Nanobody substitutions at the interface with a DUF1934 protein

Target, a DUF1934 domain-containing protein from an Oscillospiraceae bacterium: MSKKEAVISIKGTQFVDEQSDATELSVVGTLKKTDKGFVIEYDDYESVTGGKTVIALGDGALLMTRYGDITTEMYFKEGERSNSEYSTPYGNMTVGIYTVQLAYAEGENAVTVLLEYNIDFNSGFAARNILEISVNIKN

Starting binder, a nanobody (VHH) of 116 residues: QVQLVESGGGLVQPGGRLRLSCAASGFFLPPEYMQWYRQSPGTERELVAAISLDGDKTDYGDSVKGRFTISRDNAKTTVYLEMNSLKPEDTATYYCSAYFLFLRYWGRGTQVTVSS

Computed backbone of the complex, before any changes:
Amino acid sequence: MSKKEAVISIKGTQFVDEQSDATELSVVGTLKKTDKGFVIEYDDYESVTGGKTVIALGDGALLMTRYGDITTEMYFKEGERSNSEYSTPYGNMTVGIYTVQLAYAEGENAVTVLLEYNIDFNSGFAARNILEISVNIKN
Amino acid sequence: QVQLVESGGGLVQPGGRLRLSCAASGFFLPPEYMQWYRQSPGTERELVAAISLDGDKTDYGDSVKGRFTISRDNAKTTVYLEMNSLKPEDTATYYCSAYFLFLRYWGRGTQVTVSS
Repeated sequence: MSKKEAVISIKGTQFVDEQSDATELSVVGTLKKTDKGFVIEYDDYESVTGGKTVIALGDGALLMTRYGDITTEMYFKEGERSNSEYSTPYGNMTVGIYTVQLAYAEGENAVTVLLEYNIDFNSGFAARNILEISVNIKN
Repeated sequence: QVQLVESGGGLVQPGGRLRLSCAASGFFLPPEYMQWYRQSPGTERELVAAISLDGDKTDYGDSVKGRFTISRDNAKTTVYLEMNSLKPEDTATYYCSAYFLFLRYWGRGTQVTVSS
């Protein structure tokens, strides 16, 4: 399957205790359908660092990888815990993830993803994140 | 709790200078990318400047290149914008932004007004 140019909208909400913060990103990137799911890629057009994000969904799991100053991966599979290392010249931490919900819907020219997860650090920080990803192929 | 707090805005005459600061808290480690954006009423938010984690890469919007300088202090998790030769066209709300663990965070903004 070839890559198709798409508009990618990502809305994120993070809950810490009784407070929440929301974030939003809308960029042009690509969507590629695969035998097992799909791959979403986008660059930060406003960054000279060449930061690139790849979101791969397949076999009931989602992998988010960011290639920037630091390469970071986060793996999600509903009902499972995973750990990854966040390593920088300024320090390291273990990022723990428990996936509460991973759901997606696929249309002819669109994909939507709902991802809810708990995130924690070995420093004791903990939060609940909800990520809503909408991908619409440009025609 | 992740927070980005901008300061240093204000009223200044054309040709003047200002220094904006953005203090970041709750990140535990310095964010990879930090940026300044600005927005005037009736316009789209535009990139002003960006800086990489170790400060070795910077970028600037065309309208501010040569007049503005971005820098960061990772020990304080703070990013700065030195603004020189300010023009009325630089009047805007200036927002700090950072990426951390796949989320882009925004500050609440600080107002810069350049007027005689």

The site lay mostly on the target's strands and adjoining loops. It combined nonpolar and aromatic residues, including Met64, Met74, Tyr86, Met93 and Phe121, with charged ones such as Asp44, Arg66 and Asp69. Residues are numbered sequentially along each chain, not by an antibody scheme. All structures and effects on binding were computed, from a model's assessment of each interface, and none was measured. Each variant was built on and compared with the working design, the best one up to that point.

Variant 1. The binder received tryptophan in place of Phe102, a CDR3 residue that rested on the target's Thr53, Met64, Thr65, Arg66, Thr72 and Met74. The resulting interface was predicted to be less stable, and the substitution was dropped. Tryptophan formed a hydrogen bond to Thr72 but lost Thr53 and Thr65, suggesting that the larger ring fitted this patch less well.

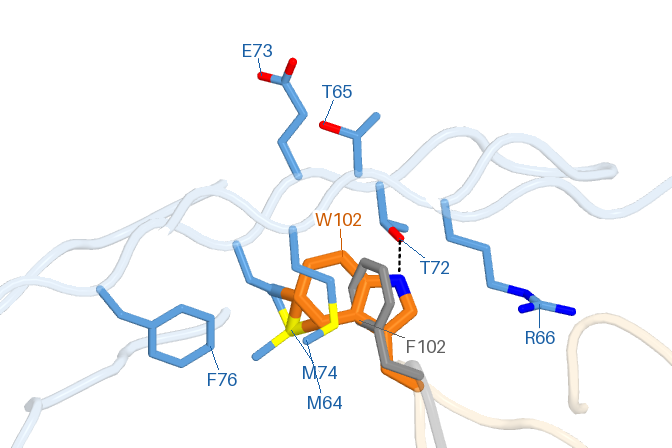
Tryptophan in place of Phe102 near the target's Met64, Arg66, Thr72 and Met74, with the old side chain gray, the new one orange and target residues blue. These views use one predicted model apiece and draw its polar contacts as dashes; the text counts only contacts that most of the models share.

Variant 2. Leucine went in place of Tyr33 in CDR1, and phenylalanine in place of Leu53 in CDR2. Tyr33 had touched the target's Thr49 and Arg66, while Leu53 had lain against Asp69, Ile70 and Tyr90, with a backbone hydrogen bond to Asp69. Predicted binding fell far below the working design, and neither substitution was kept. The binder could not be placed reliably, so contacts offered no explanation.

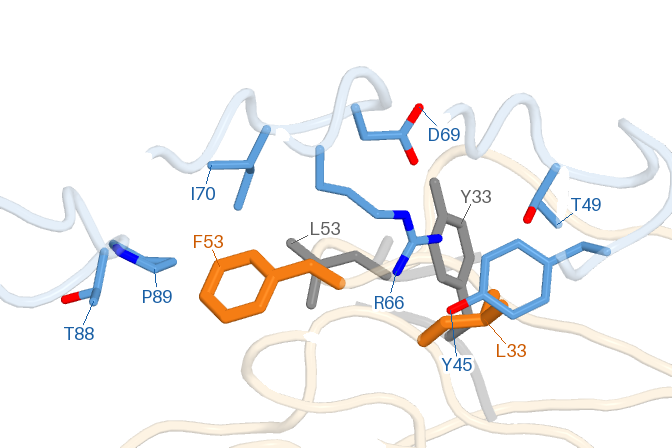
Leucine in place of Tyr33 and phenylalanine in place of Leu53, with the target's Thr49, Arg66, Asp69 and Ile70.

Variant 3. CDR3 took arginine in place of Tyr99, which leaned on the target's Arg66, and proline in place of Phe102, which covered the patch around Met64. This form was modelled as gripping the target less tightly and was set aside. Its position was uncertain. Repulsion between the two arginines and loss of the aromatic ring at 102 were both possible causes.

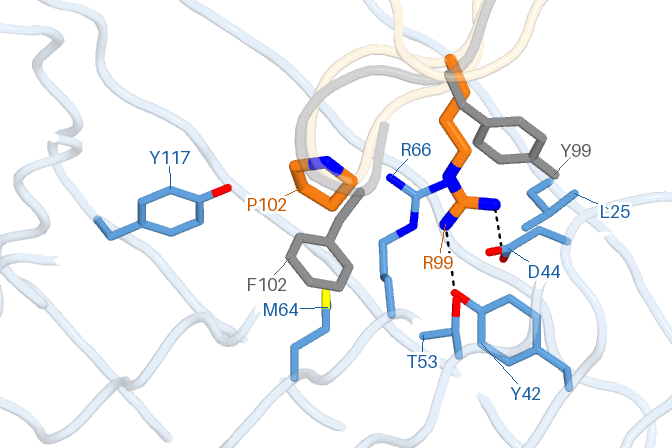
Arginine in place of Tyr99 and proline in place of Phe102, with the target's Asp44, Thr53, Met64 and Arg66.

Variant 4. This variant had phenylalanine in place of Leu29 in CDR1 and glutamate in place of Arg104 in CDR3. Leu29 had contacted the target's Tyr86, Gly91 and Met93, and Arg104 had formed salt bridges with Asp44 and Glu46. Computed affinity turned out lower, and the pair was dropped. Phe29 retained only Met93, and Glu104 merely grazed Thr23. Either a poorly fitting ring or a negative charge near the target's acids could have been responsible.

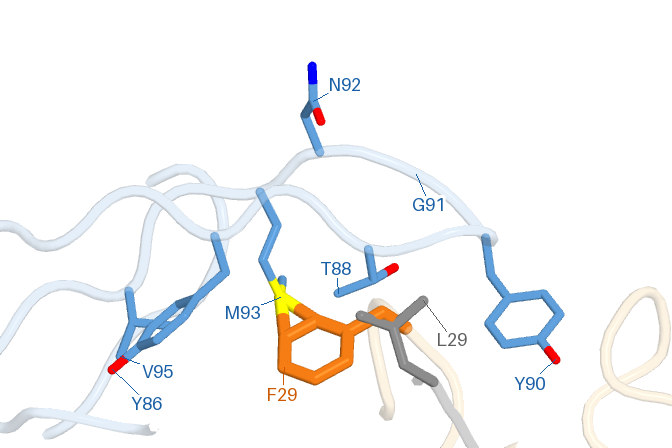
Phenylalanine in place of Leu29, with the target's Tyr86, Gly91 and Met93.

Variant 5. CDR3 received methionine in place of Leu103 and phenylalanine in place of Tyr105. Leu103 had only brushed the target's Gly12, Gln14, Thr23, Asn129 and Leu131, while Tyr105 rested on Thr23. If tested, the variant would be expected to come out behind the working design, so it was not kept. Although both substitutions were chemically mild, no dependable binding position emerged, and the cause remained unclear.

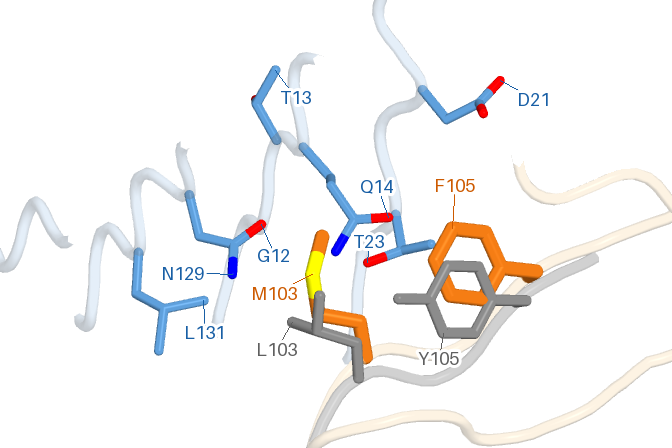
Methionine in place of Leu103 and phenylalanine in place of Tyr105, with the target's Gln14, Thr23 and Leu131.

Variant 6. Histidine went in place of Tyr99, beside the target's Arg66, and leucine in place of Phe102, over Met64 and Met74. The computed result was a large loss of binding, and both were discarded. The model could not settle on an arrangement for the complex. Leucine's nonpolar character may have been no substitute for a flat ring, but the histidine could equally have been at fault.

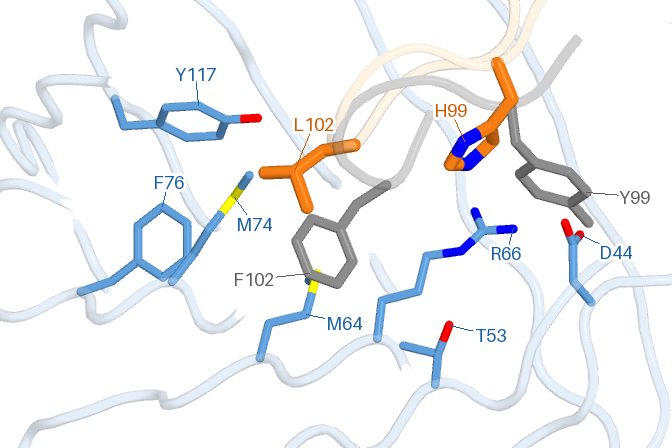
Histidine in place of Tyr99 and leucine in place of Phe102, with the target's Met64, Arg66 and Met74.

Variant 7. CDR1 took phenylalanine in place of Leu29, which touched the target's Tyr86, Gly91 and Met93, and proline in place of Glu32. Glu32 had formed a salt bridge with Arg66 and lain against Ile70, hydrogen bonding to its backbone. The interface was predicted to be far less stable, and the working design stood. No reliable placement was found. Proline could not have made glutamate's polar bonds, though its share of the loss was unknown.

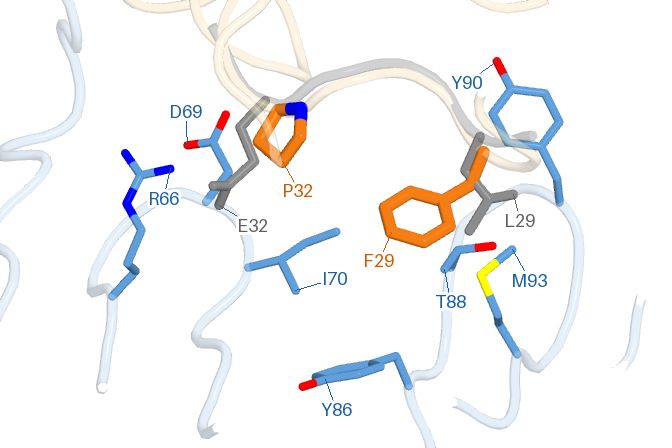
Phenylalanine in place of Leu29 and proline in place of Glu32, with the target's Arg66, Ile70, Tyr86 and Met93.

Variant 8. The binder received asparagine in place of Ile51, a CDR2 residue with no consistent target contact. Predicted binding went up, and this became the working design. Asn51 made no consistent contact either. Elsewhere, the binder's Val2 gained packing and a backbone hydrogen bond with the target's Asp21, and Glu32 bonded to Tyr86, while some contacts with Gly91, Ile70 and Asp69 were lost. The effect was presumably indirect, perhaps through the way the loops sat.

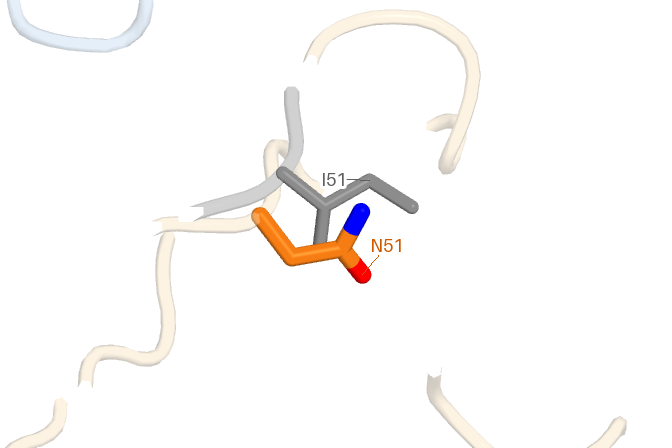
Asparagine in place of Ile51, with no target residue close enough to be drawn.

Variant 9. The only substitution was proline in place of Phe102, whose ring still spanned the target's patch from Thr53 to Met74. This form was modelled as holding the target far less tightly and was dropped. Pro102 reached only Met74, and the binder's Glu32 moved close to the like-charged Asp69. A small, backbone-constraining residue probably left most of the patch uncovered.

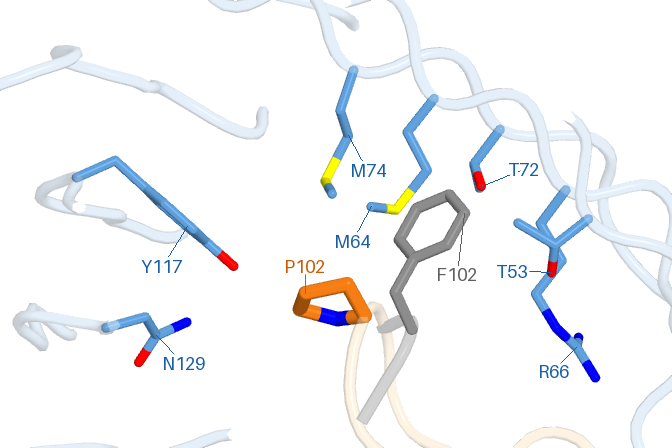
Proline in place of Phe102, with the target's Thr53, Met64, Arg66, Thr72 and Met74.

Variant 10. Glycine went in place of Leu29, which lay against the target's Tyr86 and Met93. Predicted affinity came out lower, so leucine stayed. Gly29 scarcely reached Met93, and although the binder's Pro30 gained a backbone hydrogen bond to Tyr86, Glu32 lost its own bond there. Removing the side chain probably cost useful nonpolar packing and may have loosened CDR1.

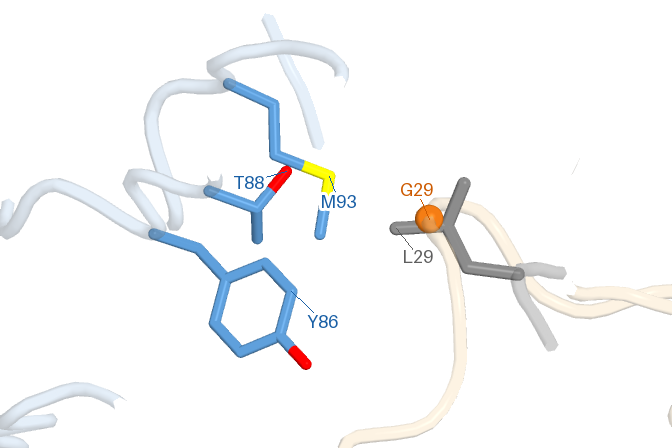
Glycine in place of Leu29, with the target's Tyr86, Thr88 and Met93.

Variant 11. This variant combined glycine in place of Leu29 with tyrosine in place of Phe100 in CDR3. Both old residues had touched the target's Tyr86, with Leu29 also on Met93 and Phe100 on Phe121. In a test it would be expected to finish far behind the working design, and it was discarded. Its position on the target was unresolved. The loss exceeded that with glycine alone, suggesting that the added hydroxyl was unhelpful in this background.

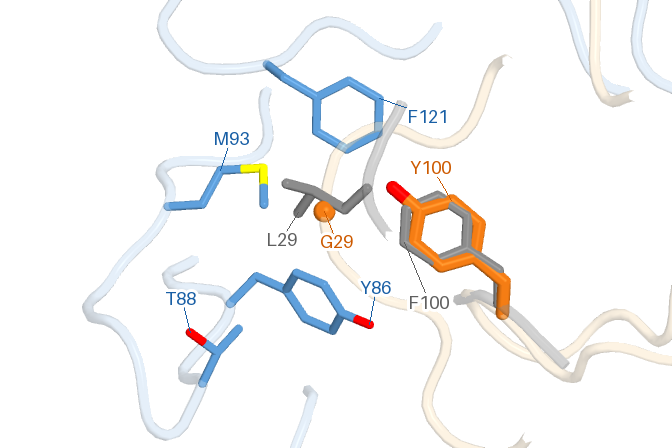
Glycine in place of Leu29 and tyrosine in place of Phe100, with the target's Tyr86, Met93 and Phe121.

Variant 12. Serine went in place of Lys57 in CDR2, and glutamine in place of Leu103 in CDR3. Lys57 had touched the target's Thr49 and formed a salt bridge with Asp69, while Leu103 rested on Thr23 and Leu131. The prediction was a large loss of binding, and neither was kept. Ser57 hydrogen bonded to Asp69 and Gln103 to Thr23. These bonds may not have repaid losing the salt bridge or putting a polar group against Leu131.

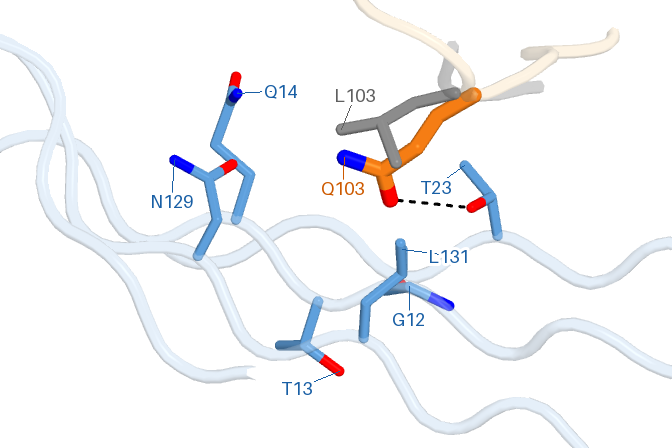
Glutamine in place of Leu103, with the target's Gly12, Thr23 and Leu131.

Variant 13. CDR3 took proline in place of Arg104 and histidine in place of Tyr105. Arg104 had a salt bridge with the target's Asp44 and a hydrogen bond between its backbone and that of Glu24. Tyr105 had bonded to Gln14 and rested on Thr23. The interface was predicted to be more stable, and both were carried forward. The binder shifted: Pro104 lay against Leu25 with a backbone hydrogen bond to Thr23, His105 stayed on Thr23, and Phe28 reached Ile119 and Ala127. Proline may have stiffened the loop in a shape suited to this strand, though the two substitutions were not separated.

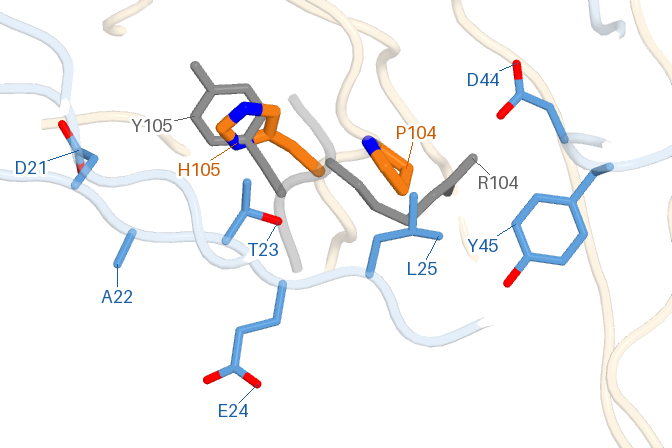
Proline in place of Arg104 and histidine in place of Tyr105, with the target's Thr23, Glu24, Leu25 and Asp44.

Variant 14. The binder received phenylalanine in place of Glu32, now resting on the target's Tyr86, and valine in place of Ala50, a CDR2 residue that skimmed Ser47, Val48 and Thr49. Computed binding dropped steeply, and the pair was rejected. Phe32 made only glancing contact with Arg66 and Thr72, Val50 met Thr49, and the binder's Val2 left Asp21. Added bulk at either position may have disturbed the fit.

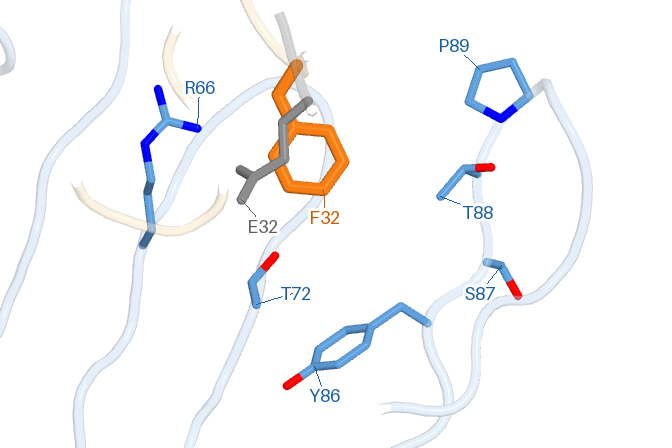
Phenylalanine in place of Glu32, with the target's Arg66, Thr72 and Tyr86.

Variant 15. CDR1 took isoleucine in place of Leu29, which contacted the target's Tyr86, Met93 and Phe121, and lysine in place of Glu32, which lay on Tyr86. This form was predicted to grip far less tightly and was not kept. The model gave no trustworthy placement. A positive charge near the target's Arg66 was a plausible cause, as was isoleucine's different branching.

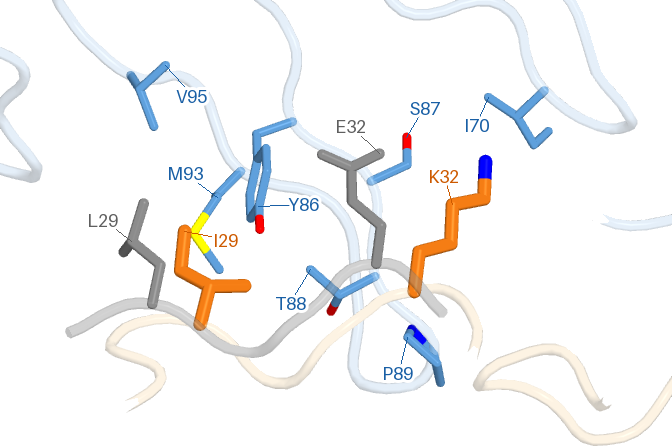
Isoleucine in place of Leu29 and lysine in place of Glu32, laid onto the earlier design's pose, with the target's Ile70, Tyr86 and Met93.

Variant 16. CDR3 received serine in place of Phe100, which touched the target's Tyr86, and tyrosine in place of His105, which touched Thr23. Predicted affinity turned out higher, and both were kept. Ser100 only brushed Tyr86, and Tyr105 remained on Thr23. The binder's Phe28, Leu29 and Pro30 gained contacts with Phe121, Val95 and Met93, respectively. A smaller residue at 100 may have let CDR1 settle closer, but the restored tyrosine could also have contributed.

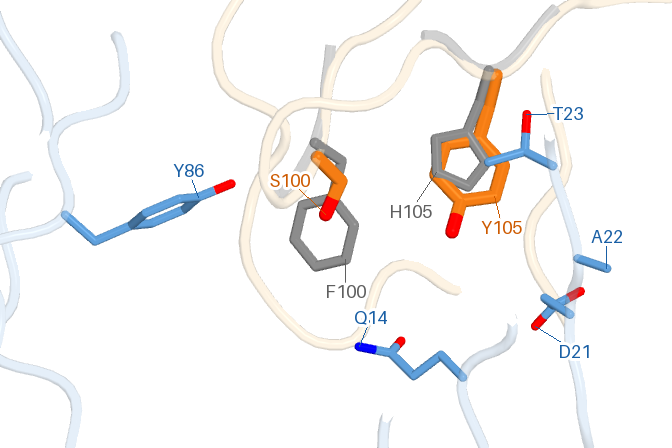
Serine in place of Phe100 and tyrosine in place of His105, with the target's Gln14, Thr23 and Tyr86.

Variant 16 was the best design overall, with a confidently modelled interface and predicted binding far above the start. It differed from the start by asparagine in place of Ile51, serine in place of Phe100 and proline in place of Arg104.

Final binder: QVQLVESGGGLVQPGGRLRLSCAASGFFLPPEYMQWYRQSPGTERELVAANSLDGDKTDYGDSVKGRFTISRDNAKTTVYLEMNSLKPEDTATYYCSAYSLFLPYWGRGTQVTVSS

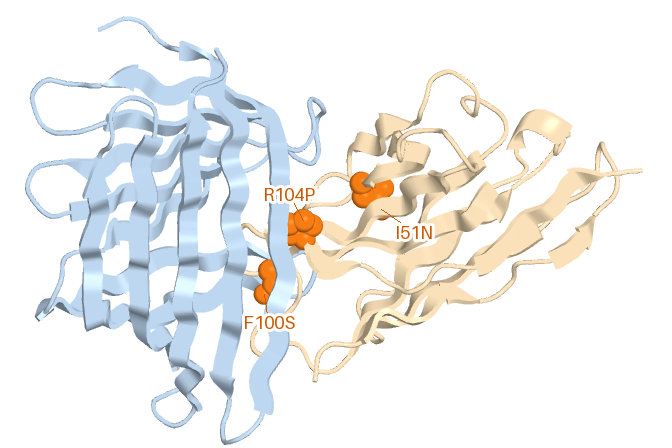
The whole final complex, with the target pale blue, the binder pale orange and the side chains that differ from the start as orange spheres.

The predictions favored nonpolar side chains of the right shape at the centre of the interface. The clearest cases were the binder's Phe102 over the target's Met64, Arg66 and Met74, where tryptophan and proline each fared worse, and Leu29 against Tyr86, Val95 and Phe121, where glycine fared worse. The binder's Phe28, Leu53 and Leu101 also made broad contacts but were never varied alone.

Near the target's Arg66, the predictions favored keeping Glu32, which ended with a salt bridge there and a hydrogen bond to Tyr86, along with Tyr33 and Tyr99. Along the target's Thr23 and Leu25, they favored Leu103, Pro104 and Tyr105. A small residue at binder position 100 and asparagine at 51 were also part of the preferred design. Except for position 51, these preferences came from paired substitutions and were less certain.

The predictions argued against resizing the side chain at 102 or removing the one at 29 and, more tentatively, against placing like charges near the target's Arg66 or Asp44. New hydrogen bonds did not guarantee better predicted binding, and the original salt bridges at binder position 104 were dispensable.